Student: How can a helical minibinder grip a surface of strands and loops where greasy side chains, charges and exposed backbone lie side by side? That is the problem at this site on osmotically inducible protein C from Flavobacterium.

The target is: MKPQSINVLGYTGNNSQFVVKTLNTDLRINQNAQAAVPGIASPYEYILAGFAGCINALGQLVAAELGINLKSLQIEITGSLNTDVVSGISGKVRPGFNSIEIVLKPAAAAPLETLQRWMKEVRFRSPLYDNLVNNTPVKLNLFKEYTAVN

The starting binder is: SNLSEVEQQELFTRFLRFMSNAMAYLAEHGADEEIAEKQVRAFIDKLSPDEIEYLKEIVENQEKNFGPEELESEDGRNFLLILKTMKRLLEQR

Modelled complex:
Amino acid sequence: MKPQSINVLGYTGNNSQFVVKTLNTDLRINQNAQAAVPGIASPYEYILAGFAGCINALGQLVAAELGINLKSLQIEITGSLNTDVVSGISGKVRPGFNSIEIVLKPAAAAPLETLQRWMKEVRFRSPLYDNLVNNTPVKLNLFKEYTAVN
Amino acid sequence: SNLSEVEQQELFTRFLRFMSNAMAYLAEHGADEEIAEKQVRAFIDKLSPDEIEYLKEIVENQEKNFGPEELESEDGRNFLLILKTMKRLLEQR
Repeated sequence: MKPQSINVLGYTGNNSQFVVKTLNTDLRINQNAQAAVPGIASPYEYILAGFAGCINALGQLVAAELGINLKSLQIEITGSLNTDVVSGISGKVRPGFNSIEIVLKPAAAAPLETLQRWMKEVRFRSPLYDNLVNNTPVKLNLFKEYTAVN
Repeated sequence: SNLSEVEQQELFTRFLRFMSNAMAYLAEHGADEEIAEKQVRAFIDKLSPDEIEYLKEIVENQEKNFGPEELESEDGRNFLLILKTMKRLLEQR
């Protein structure tokens, strides 16, 4: 087993933007998930975008493995979310996405059966798909630096 | 770069962890260029020559991507202070 670490660092840039440092670029995320800011995506959109990107990368790889000439691939993802718990309103709904639908729209001159094999392989090998449908250990830690006494 | 892709990812992780810890210290004790310099020297003195070369690439990319809006927060200002300190010290090596 050869695990790799992926690390990002986020902090508030200003009142509208949370800035996330990555290796090659910065991401700017709307700090208020419920208020639109032009040109800046919401945290929920970033999650779905990352999922789409992950599926696309594997989709291209698997298509090459199966000899599919994938002329294009569109990925539409729709998530349904209730914000009551996030807003402090108690209820019977959980705070996460209660459903996610993924539609793969390939343009390729391959038979339907071949595209179904491609989709099945993408599903089974997709890291973020696996994280959504299976439990993943999560550890939450608090780090607090205090002013030294003396 | 002479680092493998895995080694590059590992150095970036170490860089971000260093930045985060150094920023947290400055946020609690006050921004200070001499403190930032001590922190950065301790970090880069442990690096191999190949790691130093890749770190220069990381710092250049982080500086290029830094936005003026980040100066509106203490964390953004501290990130830039540490980053510019690192760039300066790397140029001396």

Tutor: Each of those groups calls for different chemistry. All the structures and binding effects here are computed predictions, not laboratory measurements.

Student: The first design has G to H at position 76, in helix 5, where glycine grazes target Y11. Is its predicted tag better, worse or tie?

Tutor: Worse, so the start remains the running best. No reliable pose emerges, but there may be too little room for a ring.

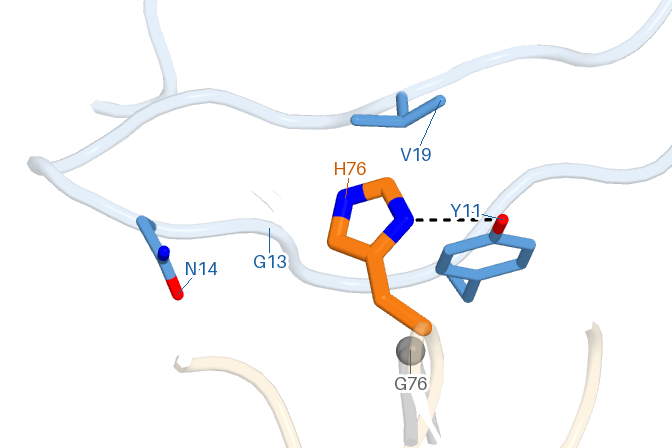
G to H at position 76 near target Y11 and V19, with old side chains gray, new ones orange and target residues blue. In every panel, a dashed line is a polar contact in that particular model; the text goes by what most predictions agree on, which may be fewer bonds.

Student: In helix 1, take S to A at position 20 and A to G at position 24, which touch target L9 and F143 respectively. True or false: predicted binding stays about equal?

Tutor: False; it improves, making this the running best. A20 still meets target L9, G24 brushes target Y146, and binder N21 and Y25 gain contacts around target T147. Smaller side chains may let that tail settle closer, though neither replacement is isolated.

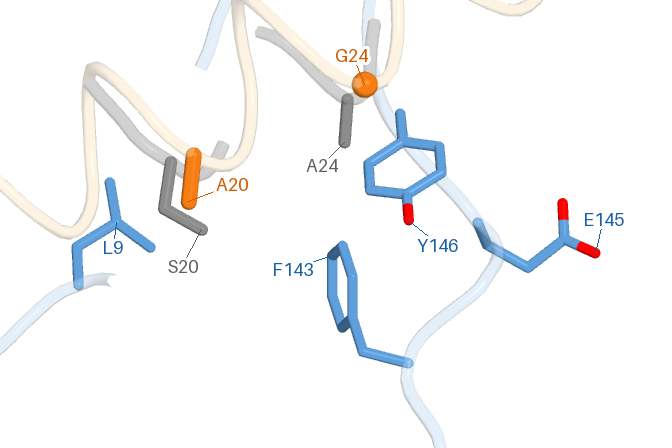
S to A at position 20 and A to G at position 24, with target L9, F143 and Y146.

Student: Binder N21 hydrogen-bonds to target T147, and D75 in helix 5 rests on target Y11. Do N to W at position 21 and D to V at position 75 leave predicted binding unchanged?

Tutor: Yes, roughly, so neither is kept. W21 lies against target F143 and T147 to V149, while V75 still meets Y11. The added packing may be offset by lost polar links to the tail.

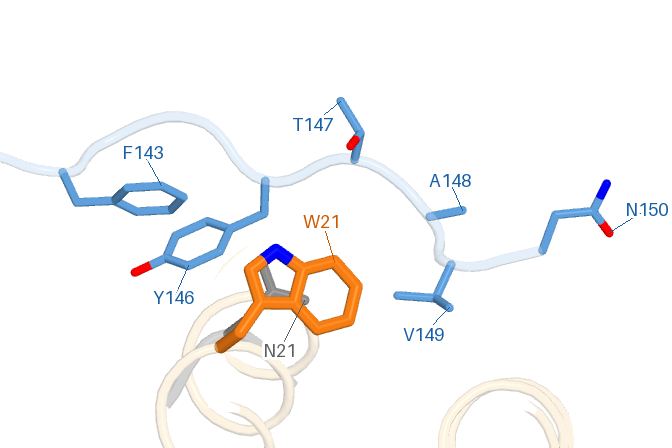
N to W at position 21, with target F143, T147, A148 and V149.

Student: In helix 3, N61 hydrogen-bonds to the backbone of target L23 and N24. How would you tag N to R at position 61?

Tutor: A predicted tie, so it isn't adopted. Arginine keeps the L23 bond and leans on N24, but binder Q62 loses its backbone bond. That looks like an even trade.

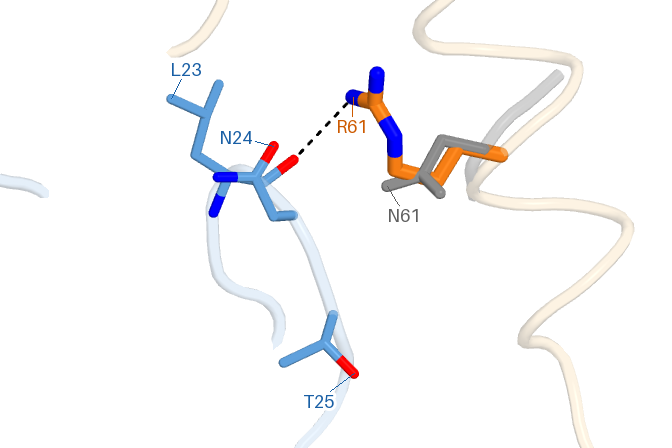
N to R at position 61, with target L23, N24 and T25.

Student: Now F to K at position 12 and F to H at position 66. F12 in helix 1 sits against target T22 and L23; loop residue F66 skims target Y11, K21, D26 and R28. I claim this about equals the running best.

Tutor: False; predicted binding is far worse, with no dependable pose, and both are dropped. Putting a charge into F12's nonpolar contact could be costly, but either replacement may be responsible.

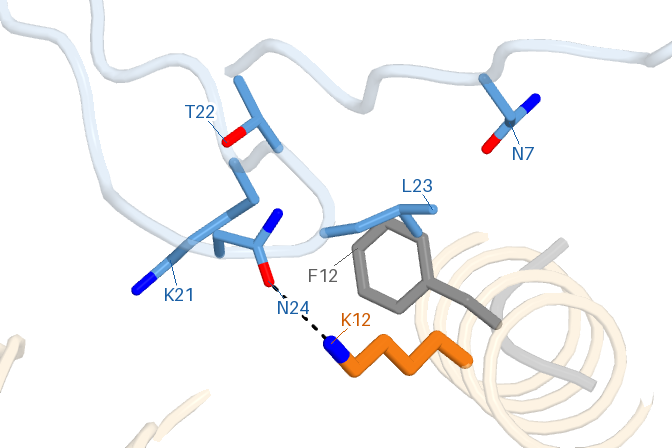
F to K at position 12, with target T22 and L23.

Student: Binder E10 pairs with target K2, and L16 covers target N7, V8 and L9. E70, in helix 4, hydrogen-bonds to target Y11, touches V19 and salt-bridges K21 and R28. Is binding unchanged by E to K at position 10, L to R at position 16 and E to Y at position 70?

Tutor: No, it is predicted to fall sharply, so the running best stands. The pose is uncertain; losing salt bridges and charging a greasy contact could both contribute.

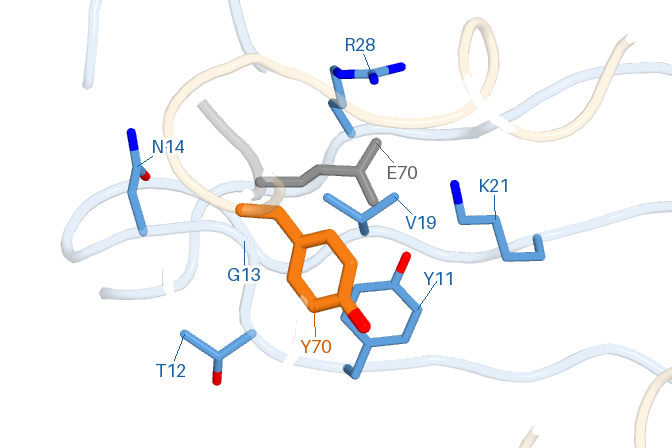
E to Y at position 70, laid onto the earlier pose, with target Y11, K21 and R28.

Student: N65 in helix 3 touches target D26, and its backbone bonds to target R28. Which tag fits N to Q at position 65?

Tutor: Tie, by prediction, and it is set aside. The longer amide reaches D26's backbone, but neighbouring contacts shift and binder E70 loses its bridge to target K21, perhaps cancelling the gain.

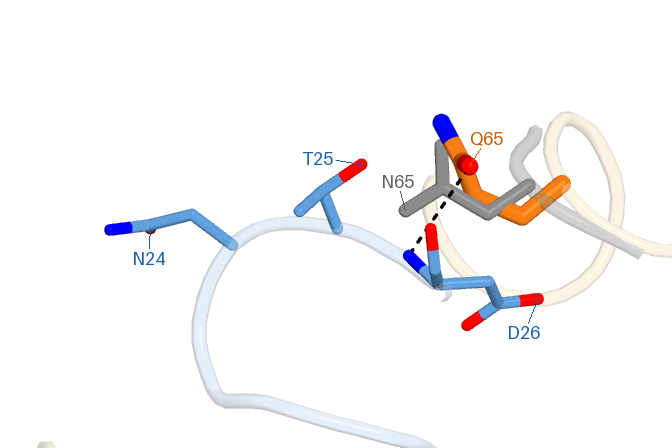
N to Q at position 65, with target N24, T25 and D26.

Student: Take E to R at position 70 alone, where glutamate bridges target K21 and R28. About equal to the running best, true or false?

Tutor: False; modelled binding is far worse, and glutamate stays. There is no trustworthy pose, but arginine would presumably be repelled by those positive side chains.

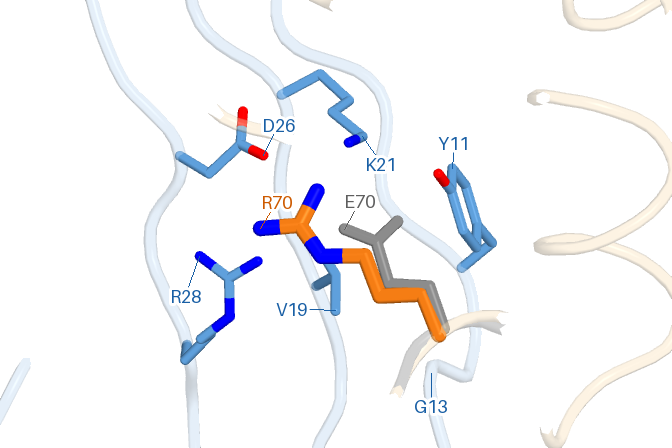
E to R at position 70, laid onto the earlier pose, with target K21, D26 and R28.

Student: Binder N61 bonds to the target backbone, and E70 to target Y11, K21 and R28. Do N to A at position 61 and E to Y at position 70 leave binding unchanged?

Tutor: No, computed binding drops steeply, the pose is unresolved, and neither is kept. I suspect the missing carboxylate, although tyrosine isn't tested alone.

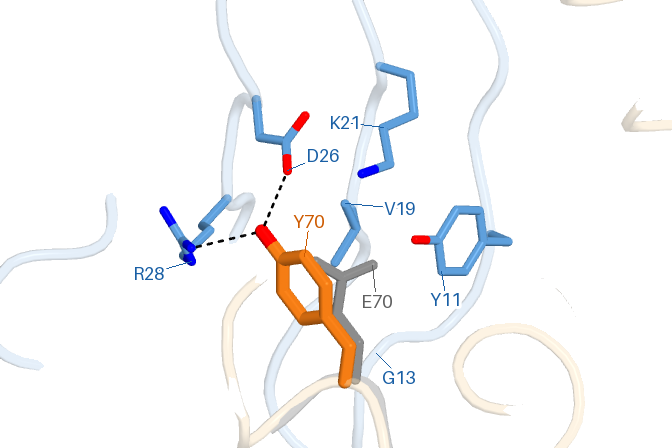
E to Y at position 70, with target Y11, V19, K21 and R28.

Student: T13 in helix 1 lies against target N7. Tag T to G at position 13.

Tutor: Better in the prediction, and it becomes the running best. Glycine hardly reaches N7 and nothing new forms, so the contacts don't explain the gain.

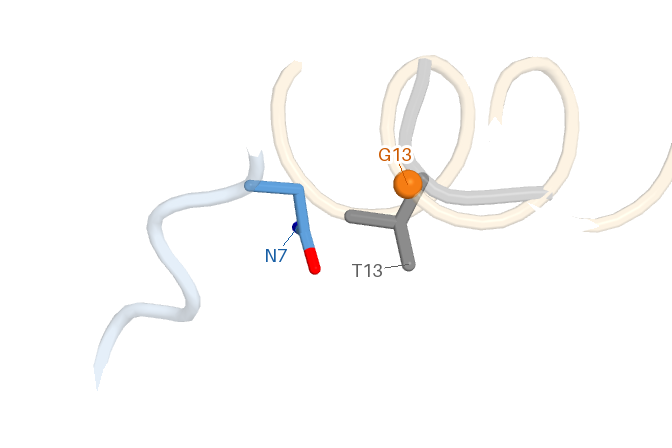
T to G at position 13, with target N7.

Student: Consider E to Q at position 5, V to A at position 6 and G to R at position 67. In helix 1, E5 has no steady partner and V6 grazes target Q4; loop residue G67 grazes target R28. Is it true that binding stays about equal?

Tutor: False; it is predicted to weaken, so none carries forward. Q5 and A6 make no lasting contact. R67 presses against target R28, and binder E69 loses its bridge there, suggesting that the like charges interfere.

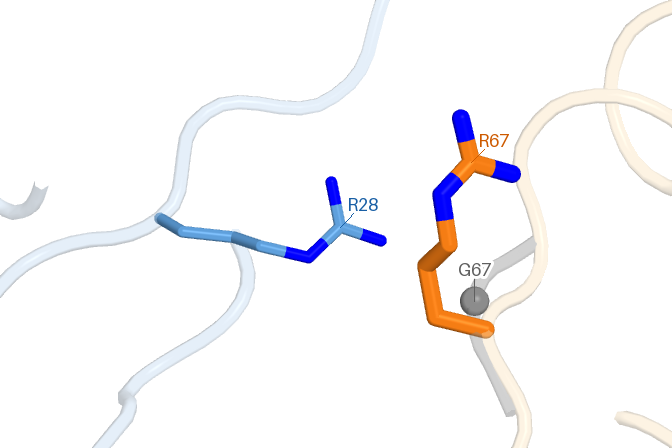
G to R at position 67, with target R28.

Student: Q62 in helix 3 hydrogen-bonds to the backbone of target T22. Does Q to K at position 62 leave binding unchanged?

Tutor: No, predicted binding goes up, giving a new running best. Lysine keeps that bond, adds one to the backbone of target T25 and salt-bridges D26. Its positive tip probably suits this cluster of oxygens.

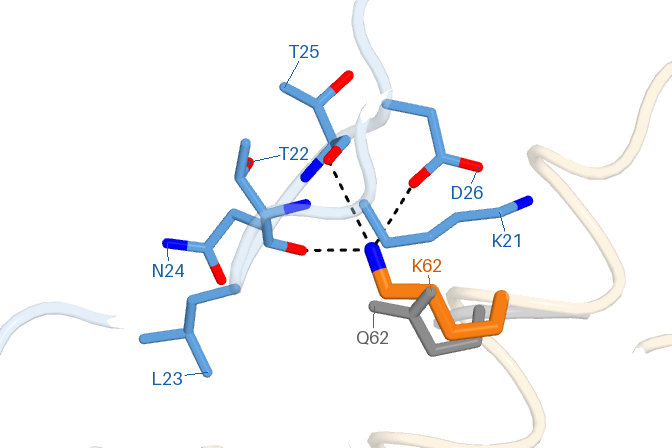
Q to K at position 62, with target T22, T25 and D26.

Student: Binder N61 now contacts target N24, N65 meets target T25, D26 and R28, and D75 touches target Y11. What tag goes to N to R at position 61, N to Q at position 65 and D to A at position 75?

Tutor: Better, as modelled, and all three join the running best. R61 and Q65 bond to the backbone of target L23 and N24 respectively, while A75 rests on Y11. The first two tied separately before, so the gain might come from alanine, the combination or the presence of binder K62.

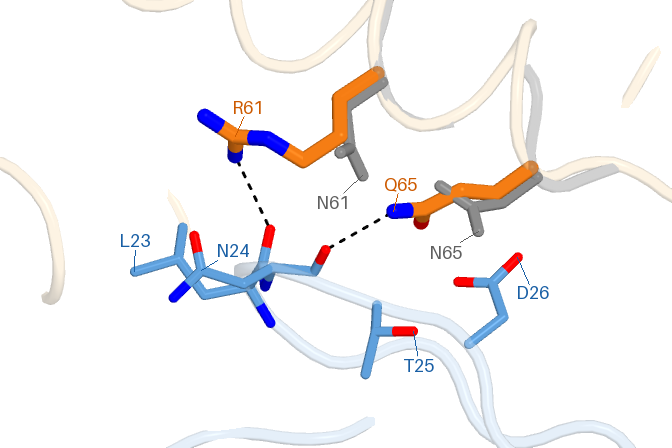
N to Q at position 65 and N to R at position 61, with target L23 through D26.

Student: Next is L to P at position 16, where leucine covers target N7, V8 and L9. My claim is roughly equal binding.

Tutor: False; the prediction is far worse, so leucine stays. Proline only skims N7 and L9, and binder A20 loses its contact with L9. Proline likely both empties the contact and distorts helix 1.

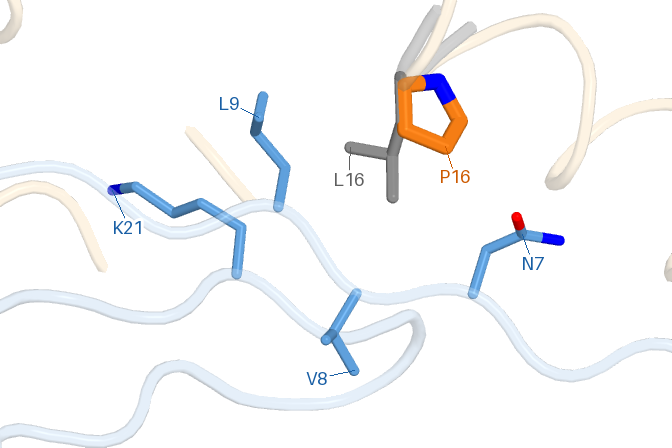
L to P at position 16, with target N7, V8 and L9.

Student: With that leucine in place, binder N21 bonds to target T147 and R61 to target L23. Is binding unchanged by L to W at position 16, N to L at position 21 and R to S at position 61?

Tutor: No, expected binding falls a long way, and all are discarded. W16 meets target L9 and K21, L21 trades its hydrogen bonds for contact with target F143, and S61 scarcely reaches target N24. Poor fit and lost bonds may share the blame.

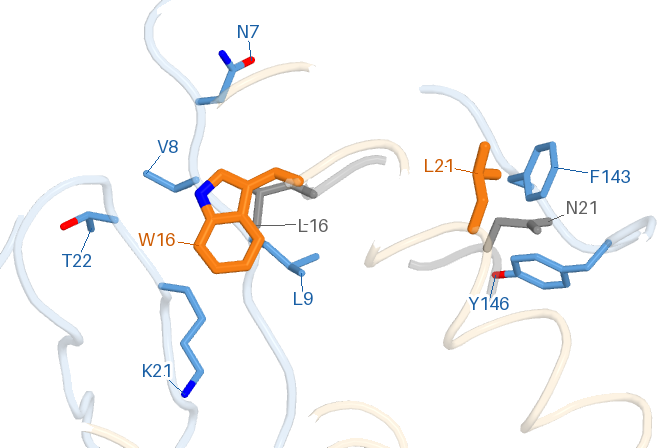
L to W at position 16 and N to L at position 21, with target L9, K21 and F143.

Student: Binder Y25 lies along target Y146 to A148, K46 in helix 2 bonds to target N150's backbone, and E69 in helix 4 touches target N14 and Q17 and bridges R28. Tag Y to F at position 25, K to R at position 46 and E to R at position 69.

Tutor: Worse, by prediction; the running best holds. F25 packs as tyrosine does, but R46 loses its partner and R69 has no salt bridge. Those losses are the likelier causes.

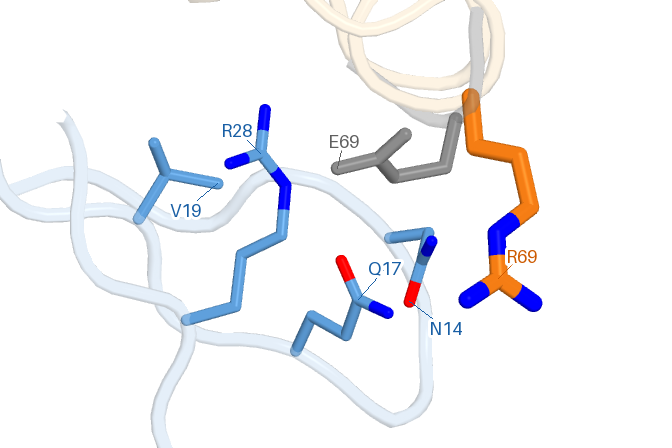
E to R at position 69, with target N14, Q17 and R28.

Student: What about E to D at position 70, where glutamate reaches target Y11, V19, K21 and R28? True or false: about equal?

Tutor: False; computed binding is worse, and glutamate remains. Of those partners, aspartate keeps only R28, so reach appears to matter alongside charge.

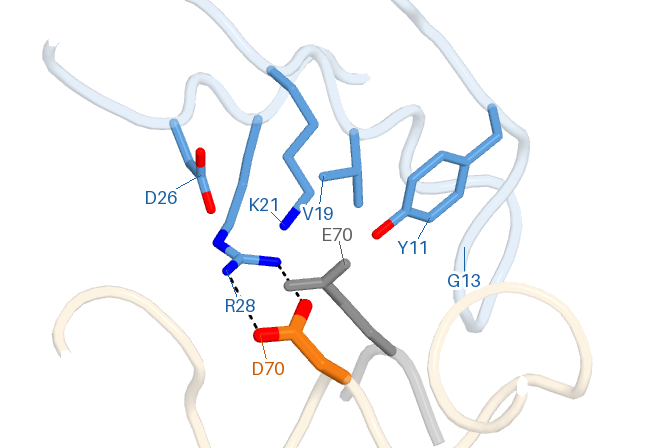
E to D at position 70, with target Y11, V19, K21 and R28.

Student: Binder K62 engages target T22, T25 and D26. Does K to S at position 62 leave binding unchanged?

Tutor: No, predicted binding goes down, so lysine stays. Serine holds no steady contact, probably because it is too short and lacks the charge.

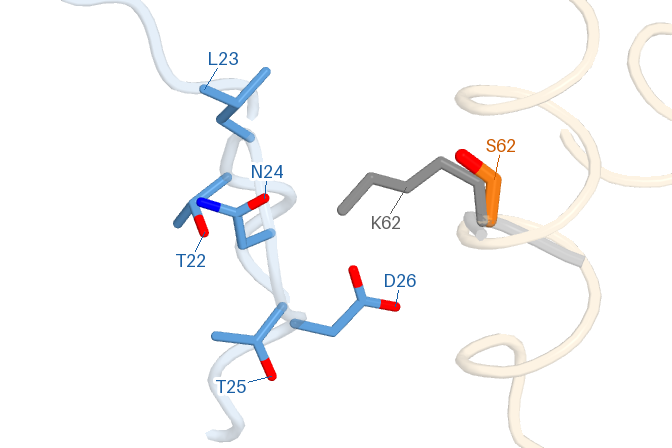
K to S at position 62, with target T22, T25 and D26.

Student: Which design is best overall?

Tutor: The one carrying G13, A20, G24, R61, K62, Q65 and A75. It has a confidently modelled interface and is predicted to bind far better than the start.

Its sequence is: SNLSEVEQQELFGRFLRFMANAMGYLAEHGADEEIAEKQVRAFIDKLSPDEIEYLKEIVERKEKQFGPEELESEAGRNFLLILKTMKRLLEQR

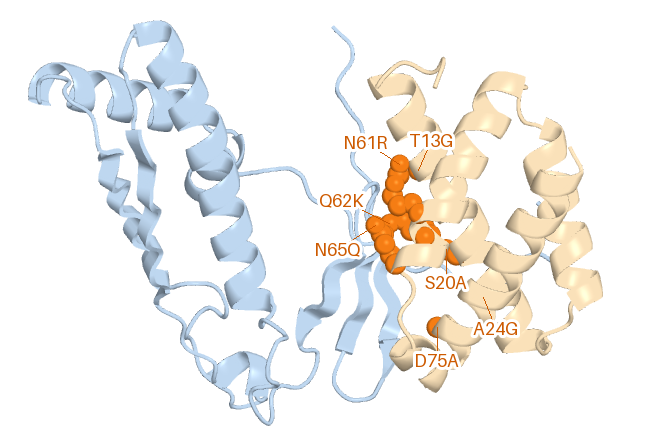
The whole final complex, target pale blue and binder pale orange, with side chains that differ from the start as orange spheres.

Student: So what does this target want from a binder?

Tutor: The predictions favor charges with enough reach: glutamate at 70 for target Y11, K21 and R28, and lysine at 62 for target D26 and the nearby backbone. They also favor leucine at 16 against target N7 to L9, and glycine at 13, though that preference is unexplained.

Less certainly, because the replacements come in groups, they favor phenylalanine at 12, small residues at 20, 24 and 75, long hydrogen-bond donors at 61 and 65, glutamate at 69, and binder N21 and K46 along the target's tail.

They argue against positive charge near target R28, shorter side chains at 62 or 70, histidine at 76 and proline at 16, where arginine and tryptophan also appear only in designs predicted to bind far worse.